Fitting a nanobody to a COG4315 family lipoprotein

How does a binder grip a surface where exposed backbone, polar side chains and greasy groups lie side by side? Polar atoms that give up water need new hydrogen-bond partners, while nonpolar groups need a close fit. Our target, a COG4315 family predicted lipoprotein from Cytophagales, poses both demands along its strands and neighboring loops.

Target sequence: MGKTLYGFKNDKFNKNNYTNQNAAHDAVWPIYETDQIVVPSTLDKNNFGSITLFGKKQLTYKGWPLYYFDQDGNTRGANKGISFPRAGVWPVVNKDIAAAPQ

Starting nanobody: QVQLQESGGGLVQAGGSLRLSCAASGRTSSINAMGWFRQAPGKEREFVAAIMFVLGSTKYVDSVKGRFTISRDNSKNTVYLEMNSLKPEDTAVYYCGAARNFYIGRVTAGDFDYWGQGTQVTVSS

Co-folded model of the target and the binder:
């Protein structure tokens, strides 16, 4: 079990609408960068993608740009982001999530 | 800002093999995937194969599975298409494409931002 991955409700298919290069802002929900050596083993490998964003590469799943939540820290299974700032804003990405909207 | 150059096309008899290369240059650090499409006279451009850089995941059109293999040079600037057991139906201009944003689950020509000029593959019966 790895760190919890989140999507952002306002994102679109392969489009990050959250990250804006303000360090404090971006640090709350860091992107899952594709240079990570850990592959999310609980997700279907046939549904990954990647996007380029401000000189970095972010992994996507069914079109959802993937993020961590800073307050989860490095704790496996922590999912504090499901309610911050409120439920539904940052859904957990699981294998069966519906594809991101176009 | 990204230039793609295909090579390796030619004339080959049915059952033969060819290896296509696509060398990328320019601002290649933004590329997340590369792939091959082909277009026969009078037909629409058709997806052949793609490789996603971050996981090395590959996808093929059904008609080439088991015969064609896409791979990437460790330099990260060149992809190859090994074409074996070639058939006359494989005759087409083969185009290399590169994508900044990519999804392995559904590959279309519209996902690719940069294109090469194409290389002709002709398979004689």
């Amino acid at each position: 079990m790895g760190k919890t991955l989140y999507g952002f409700k306002n994102d679109k298919f392969n489009k990050n609408n959250y990250t804006n290069q303000n360090a404090a802002h971006d640090a709350v929900w860091p992107i899952y960068e594709t240079d990570q050596i850990v592959v999310p083993s609980t997700l279907d490998k046939n549904n990954f993608g990647s996007i380029t964003l401000f000189g970095k590469k972010q992994l996507t799943y069914k079109g959802w740009p993937l993020y961590y939540f800073d307050q989860d820290g490095n704790t496996r299974g922590a999912n504090k982001g499901i309610s911050f700032p409120r439920a539904g804003v940052w859904p957990v990405v699981n294998k069966d999530i519906a594809a991101a909207p176009q | 800002q990204v230039q793609l150059q295909e090579s390796g096309g030619g004339l080959v008899q049915a059952g033969g093999s060819l290896r296509l290369s696509c060398a990328a240059s320019g601002r290649t650090s933004s590329i997340n995937a590369m792939g091959w499409f082909r277009q026969a006279p009078g037909k629409e451009r058709e997806f052949v194969a793609a490789i996603m850089f971050v996981l090395g995941s590959t996808k093929y059109v059904d008609s080439v599975k088991g015969r064609f293999t896409i791979s990437r040079d460790n330099s990260k600037n060149t992809v190859y298409l090994e074409m074996n057991s070639l058939k006359p139906e494989d005759t087409a201009v083969y185009y290399c494409g590169a994508a900044r944003n990519f999804y392995i689950g559904r590959v279309t020509a519209g996902d690719f931002d940069y294109w090469g000029q194409g290389t002709q593959v002709t398979v004689s019966s």

Every structure and outcome here is computed, and none has been confirmed by experiment. Numbering is sequential along each chain, with no antibody scheme. Mutations are always in the nanobody, and the residues they contact belong to the target. Each mutant is built on and compared with the reference, the best design so far.

Problem: S30 in CDR1 hydrogen-bonds through its backbone to T52. In CDR3, F102's backbone bonds to N14 and S50, while Y103 bonds to N47 and packs against F13, N47, F48 and K62. What does S30G+F102I+Y103K do?

Solution: It is predicted to diminish binding sharply, and no reliable pose emerges. Losing both aromatic rings may be costly, but the mutations cannot be judged separately.

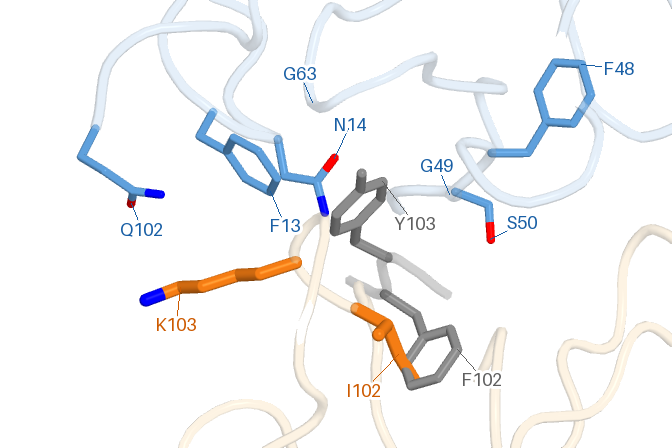
Y103K and F102I overlaid on the reference pose near F13, N14, F48 and S50, with old side chains gray, new ones orange and target residues blue. Here and below, any dashes link polar atoms that lie close in one sampled model; the text follows the consensus of the predictions, so the two can differ.

Problem: I31 in CDR1 makes a backbone hydrogen bond to K57, while A109 and D111 in CDR3 have no lasting target contact. How does I31M+A109V+D111S fare?

Solution: It outperforms in silico and becomes the reference. M31 keeps the bond, and V109 and S111 make no stable contact. Elsewhere, nanobody N32 gains packing on I51 and V54 on S50 and K57, while N101 loses its bond to T52. The benefit may be indirect, and no single mutation can claim it.

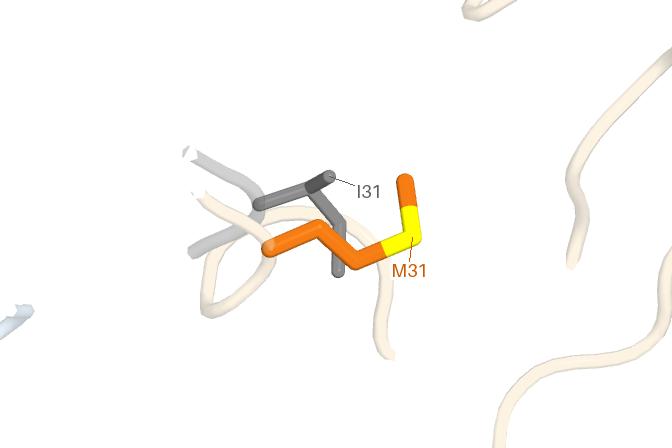
I31M, with no target residue near enough to draw.

Problem: In CDR1, S29's backbone bonds to K57 and N32 bonds to S50 and T52. I104 in CDR3 packs on N46 and F48 and pairs backbones with F48. What follows from S29D+N32T+I104Y?

Solution: The mutant is computed to be strongly unfavorable. D29 only grazes K57, T32 bonds to S50 but not T52, and Y104 trades packing on F48 for a bond to N46. The lost CDR1 bonds plausibly contribute.

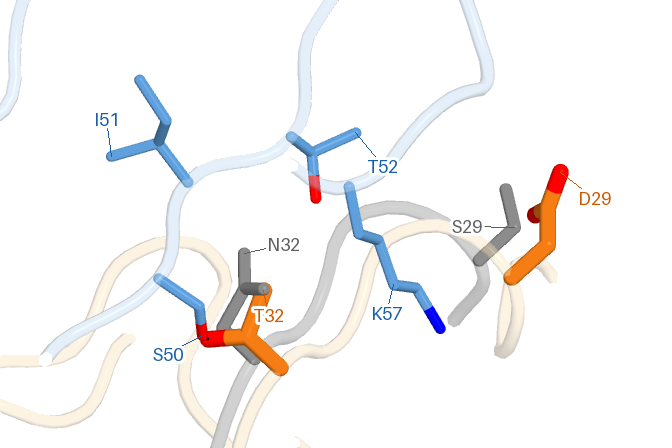
N32T and S29D beside S50, I51, T52 and K57.

Problem: L55 in CDR2 rests against V39, F48 and L59, R100 in CDR3 just brushes S50, and I104 lies on N46 and F48. What about L55F+R100L+I104V?

Solution: This mutant underperforms in silico. F55 and V104 keep their predecessors' partners, L100 makes only glancing contact, and nanobody V54 loses S50 and K57. The altered shapes may fit less well, though the cause is unresolved.

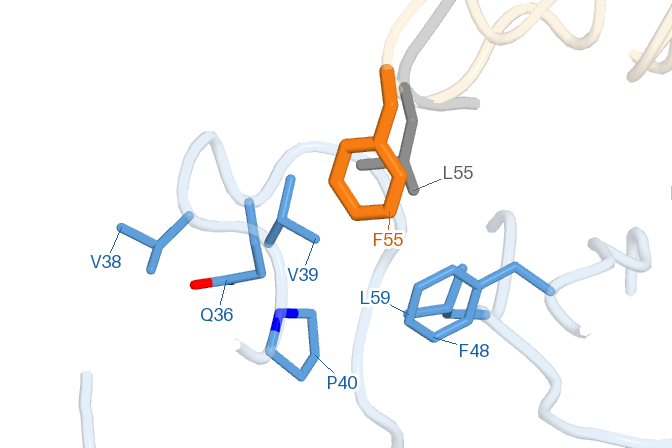
L55F beside V39, F48 and L59.

Problem: What does L55D alone do at that contact with V39, F48 and L59?

Solution: Predicted binding diminishes greatly, and the model cannot place the nanobody with confidence. These nonpolar neighbors would offer a carboxylate nothing in exchange for its water.

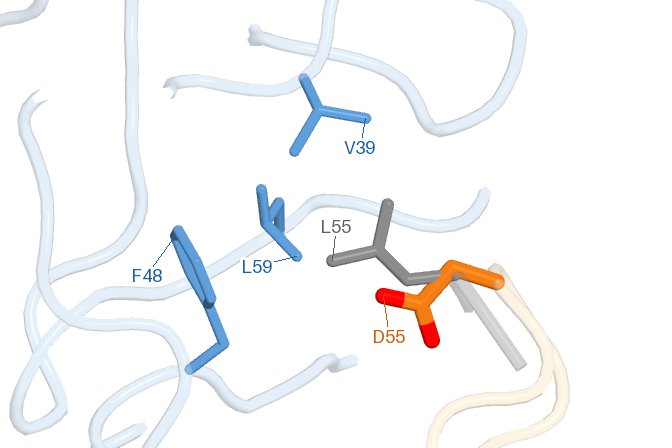
L55D overlaid on the reference pose near V39, F48 and L59.

Problem: N32 bonds to S50 and T52, F102's backbone to N14 and S50, and I104 packs on N46 and F48. How does N32T+F102Q+I104S compare?

Solution: It underperforms badly in silico, with no dependable pose. Making two hydrophobic CDR3 residues polar may weaken packing, but N32T could also contribute.

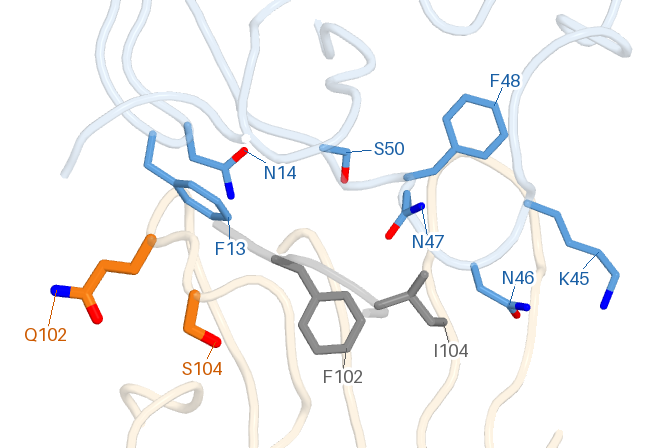
I104S and F102Q overlaid on the reference pose near N14, N46, F48 and S50.

Problem: S30 and N32 both bond to T52, and N32 and F102 both bond to S50. What comes of S30L+N32D+F102I?

Solution: The combination is computed to be highly unfavorable, and its placement is uncertain. Aspartate lacks asparagine's side-chain hydrogen-bond donor, which is one possible cause among the three changes.

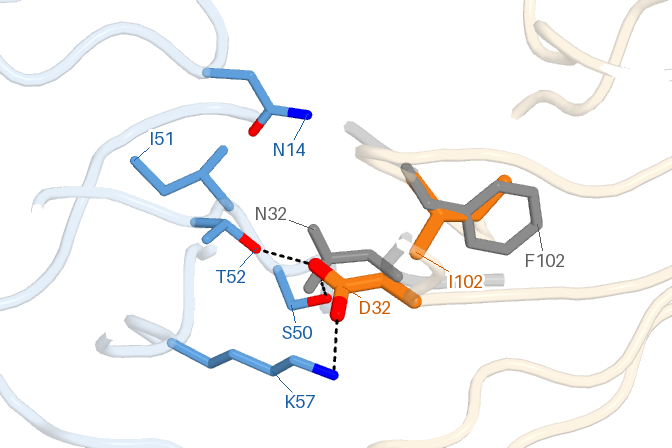
N32D and F102I near N14, S50, I51, T52 and K57.

Problem: V54 in CDR2 touches T34, S50, K57 and L59. What does the extra carbon of V54I do?

Solution: Predicted binding is essentially unchanged, so the reference stands. I54 meets the same partners, while nanobody Y103 loses K62. Added bulk apparently earns nothing here.

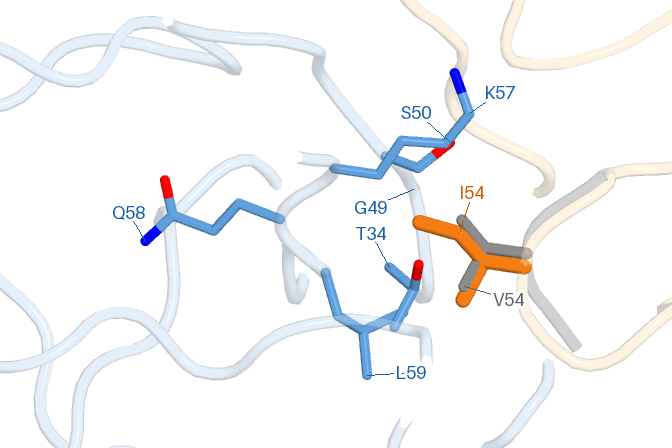
V54I beside T34, S50, K57 and L59.

Problem: Y103 packs on F13, N47, F48 and K62 and bonds to N47. How does another ring, Y103H, compare?

Solution: It is predicted to diminish binding substantially. H103 bonds to N47's backbone and loses F48, and nanobody N32, V54 and L55 each shed some packing. The smaller, more polar ring probably fills this site less well.

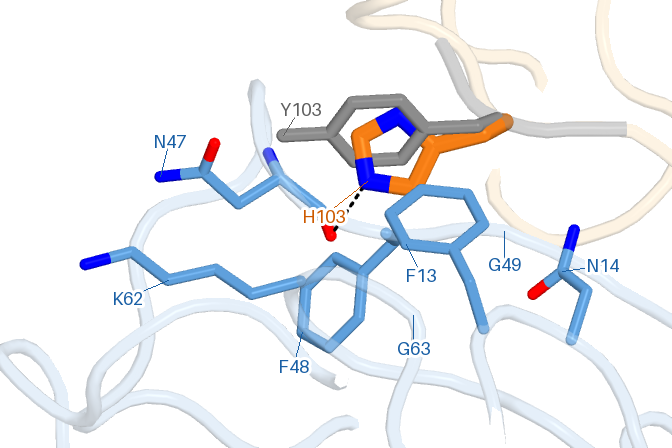
Y103H beside F13, N47, F48 and K62.

Problem: Return to V54, against T34, S50, K57 and L59. What does V54A do?

Solution: It is computed to be favorable and is carried forward. A54 touches only T34, and nanobody N101 regains its bond to T52's backbone. A small residue may let the loops settle better, but that bond also returns in weaker mutants, so contacts alone do not explain the gain.

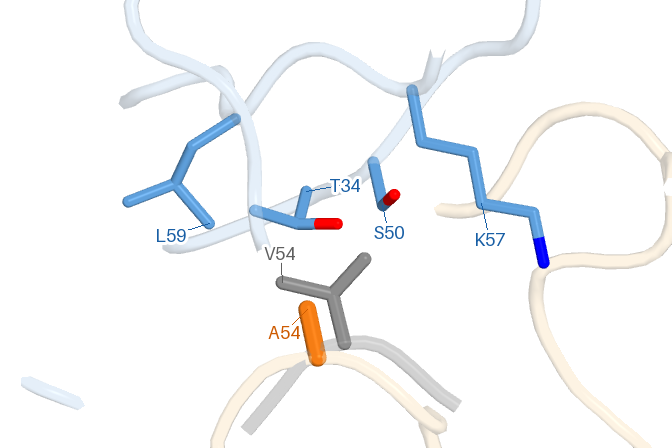
V54A with T34, S50, K57 and L59.

Problem: N101 in CDR3 packs on I51 and bonds to T52's backbone. What happens with N101Y?

Solution: The mutant underperforms severely in silico, leaving no trustworthy pose. Tyrosine is probably too large to sit where the compact amide meets the strand.

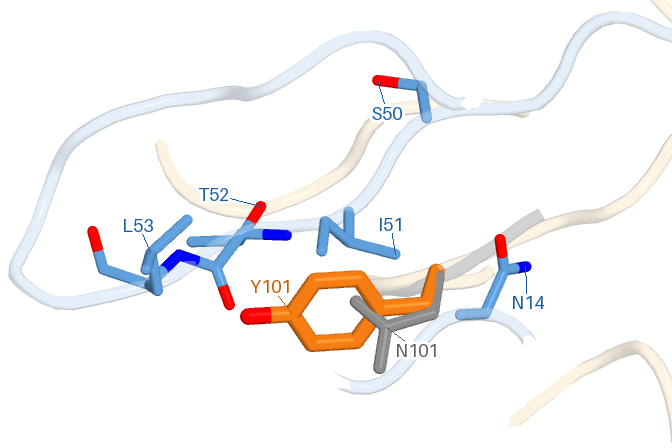
N101Y overlaid on the reference pose near S50, I51 and T52.

Problem: S57 in CDR2 has no persistent target contact. What is the effect of S57L?

Solution: It is predicted to boost binding and joins the reference. L57 packs on K45 and F48, and nanobody G105 now pairs backbones with N46. Leucine likely extends the nonpolar contact over the phenyl ring and lysine's hydrocarbon stem.

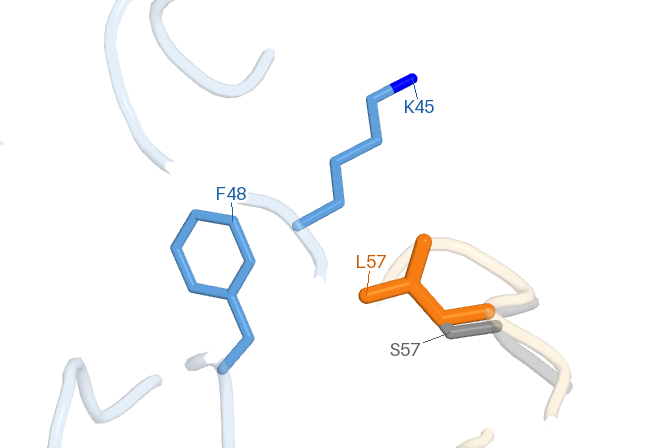
S57L beside K45 and F48.

Problem: M52 in CDR2 lies across F48, G49 and S50. How does M52N fare?

Solution: It is computed to be very unfavorable, with no convincing pose. A short polar amide probably cannot replace methionine's flexible, nonpolar cover over this strand.

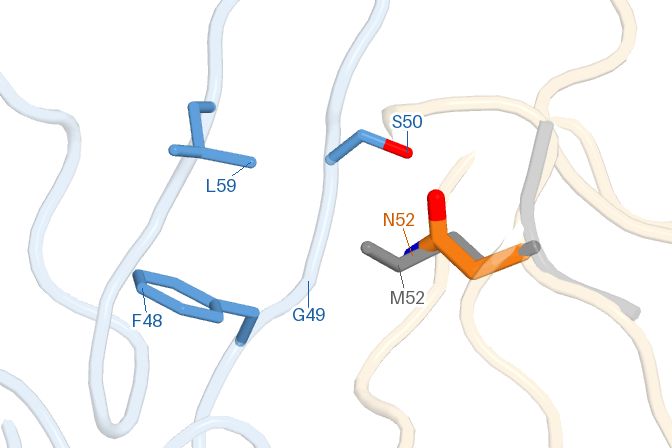
M52N near F48, G49, S50 and L59.

Problem: G105 in CDR3 makes a backbone-to-backbone hydrogen bond with N46. What does G105Y do?

Solution: Predicted binding diminishes steeply. The bond disappears, and Y105 merely skims N46 and N47. Glycine's small size or conformational freedom may be what permits the pairing.

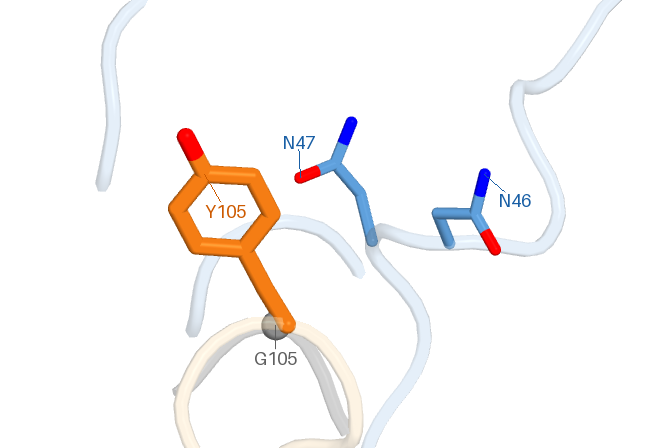
G105Y beside N46 and N47.

Problem: F102 bonds to N14 and S50 through its backbone. What should we expect from F102L?

Solution: It underperforms heavily in silico. The pose shifts, L102 keeps the S50 bond but loses N14, and nanobody M52 loses S50. The ring may help hold the loop in position, even though its bonds come from the backbone.

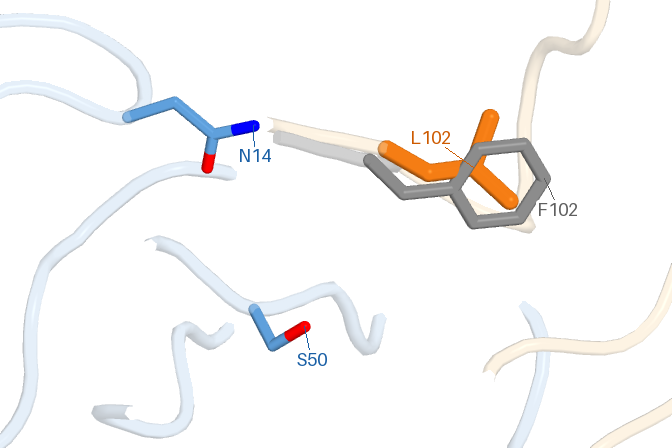
F102L beside N14 and S50.

Problem: L55 packs on V39, F48 and L59, L57 on K45 and F48, and Y103 on F13 and N47. Where does L55N+L57F+Y103R lead?

Solution: It is predicted to diminish binding drastically, and no credible pose results. Polar replacements at 55 and 103 are suspect, given the earlier single mutants, but L57F's share is unknown.

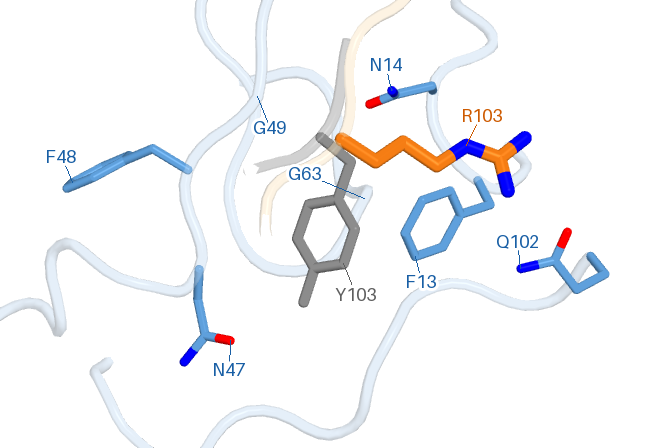
Y103R overlaid on the reference pose near F13, N14, N47 and F48.

The best design is therefore I31M+V54A+S57L+A109V+D111S. It far outperforms the starting nanobody in silico, with a confidently modelled interface.

Final sequence: QVQLQESGGGLVQAGGSLRLSCAASGRTSSMNAMGWFRQAPGKEREFVAAIMFALGLTKYVDSVKGRFTISRDNSKNTVYLEMNSLKPEDTAVYYCGAARNFYIGRVTVGSFDYWGQGTQVTVSS

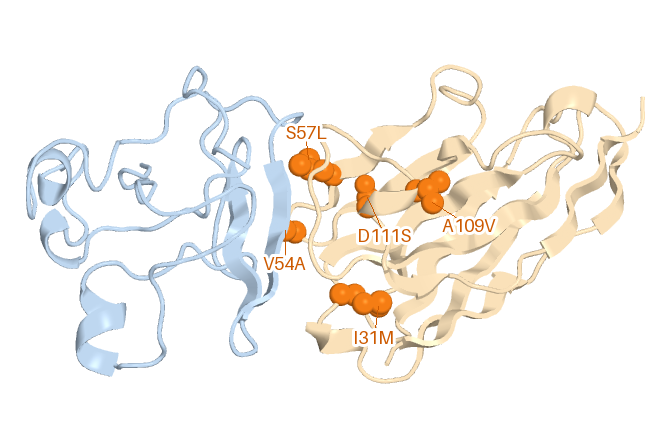
The final complex, with the target pale blue, the nanobody pale orange and side chains that differ from the start as orange spheres.

What does this target want? The predictions favor a CDR3 whose backbone pairs with target N46, F48 and S50, through nanobody G105, I104 and F102. They favor phenylalanine at 102, tyrosine at 103 against target F13 and N47, glycine at 105, and a compact asparagine at 101 facing target T52. In CDR2, they favor nonpolar M52, L55 and L57 around target F48, with a small alanine at 54. CDR1 adds backbone bonds to target T52 and K57, plus N32's bonds to S50 and T52, although N32 and I104 are only changed alongside other residues.

The predictions disfavor polar or charged groups at nanobody 52 and 55, large rings at 101 and 105, and the tested replacements for the aromatics at 102 and 103.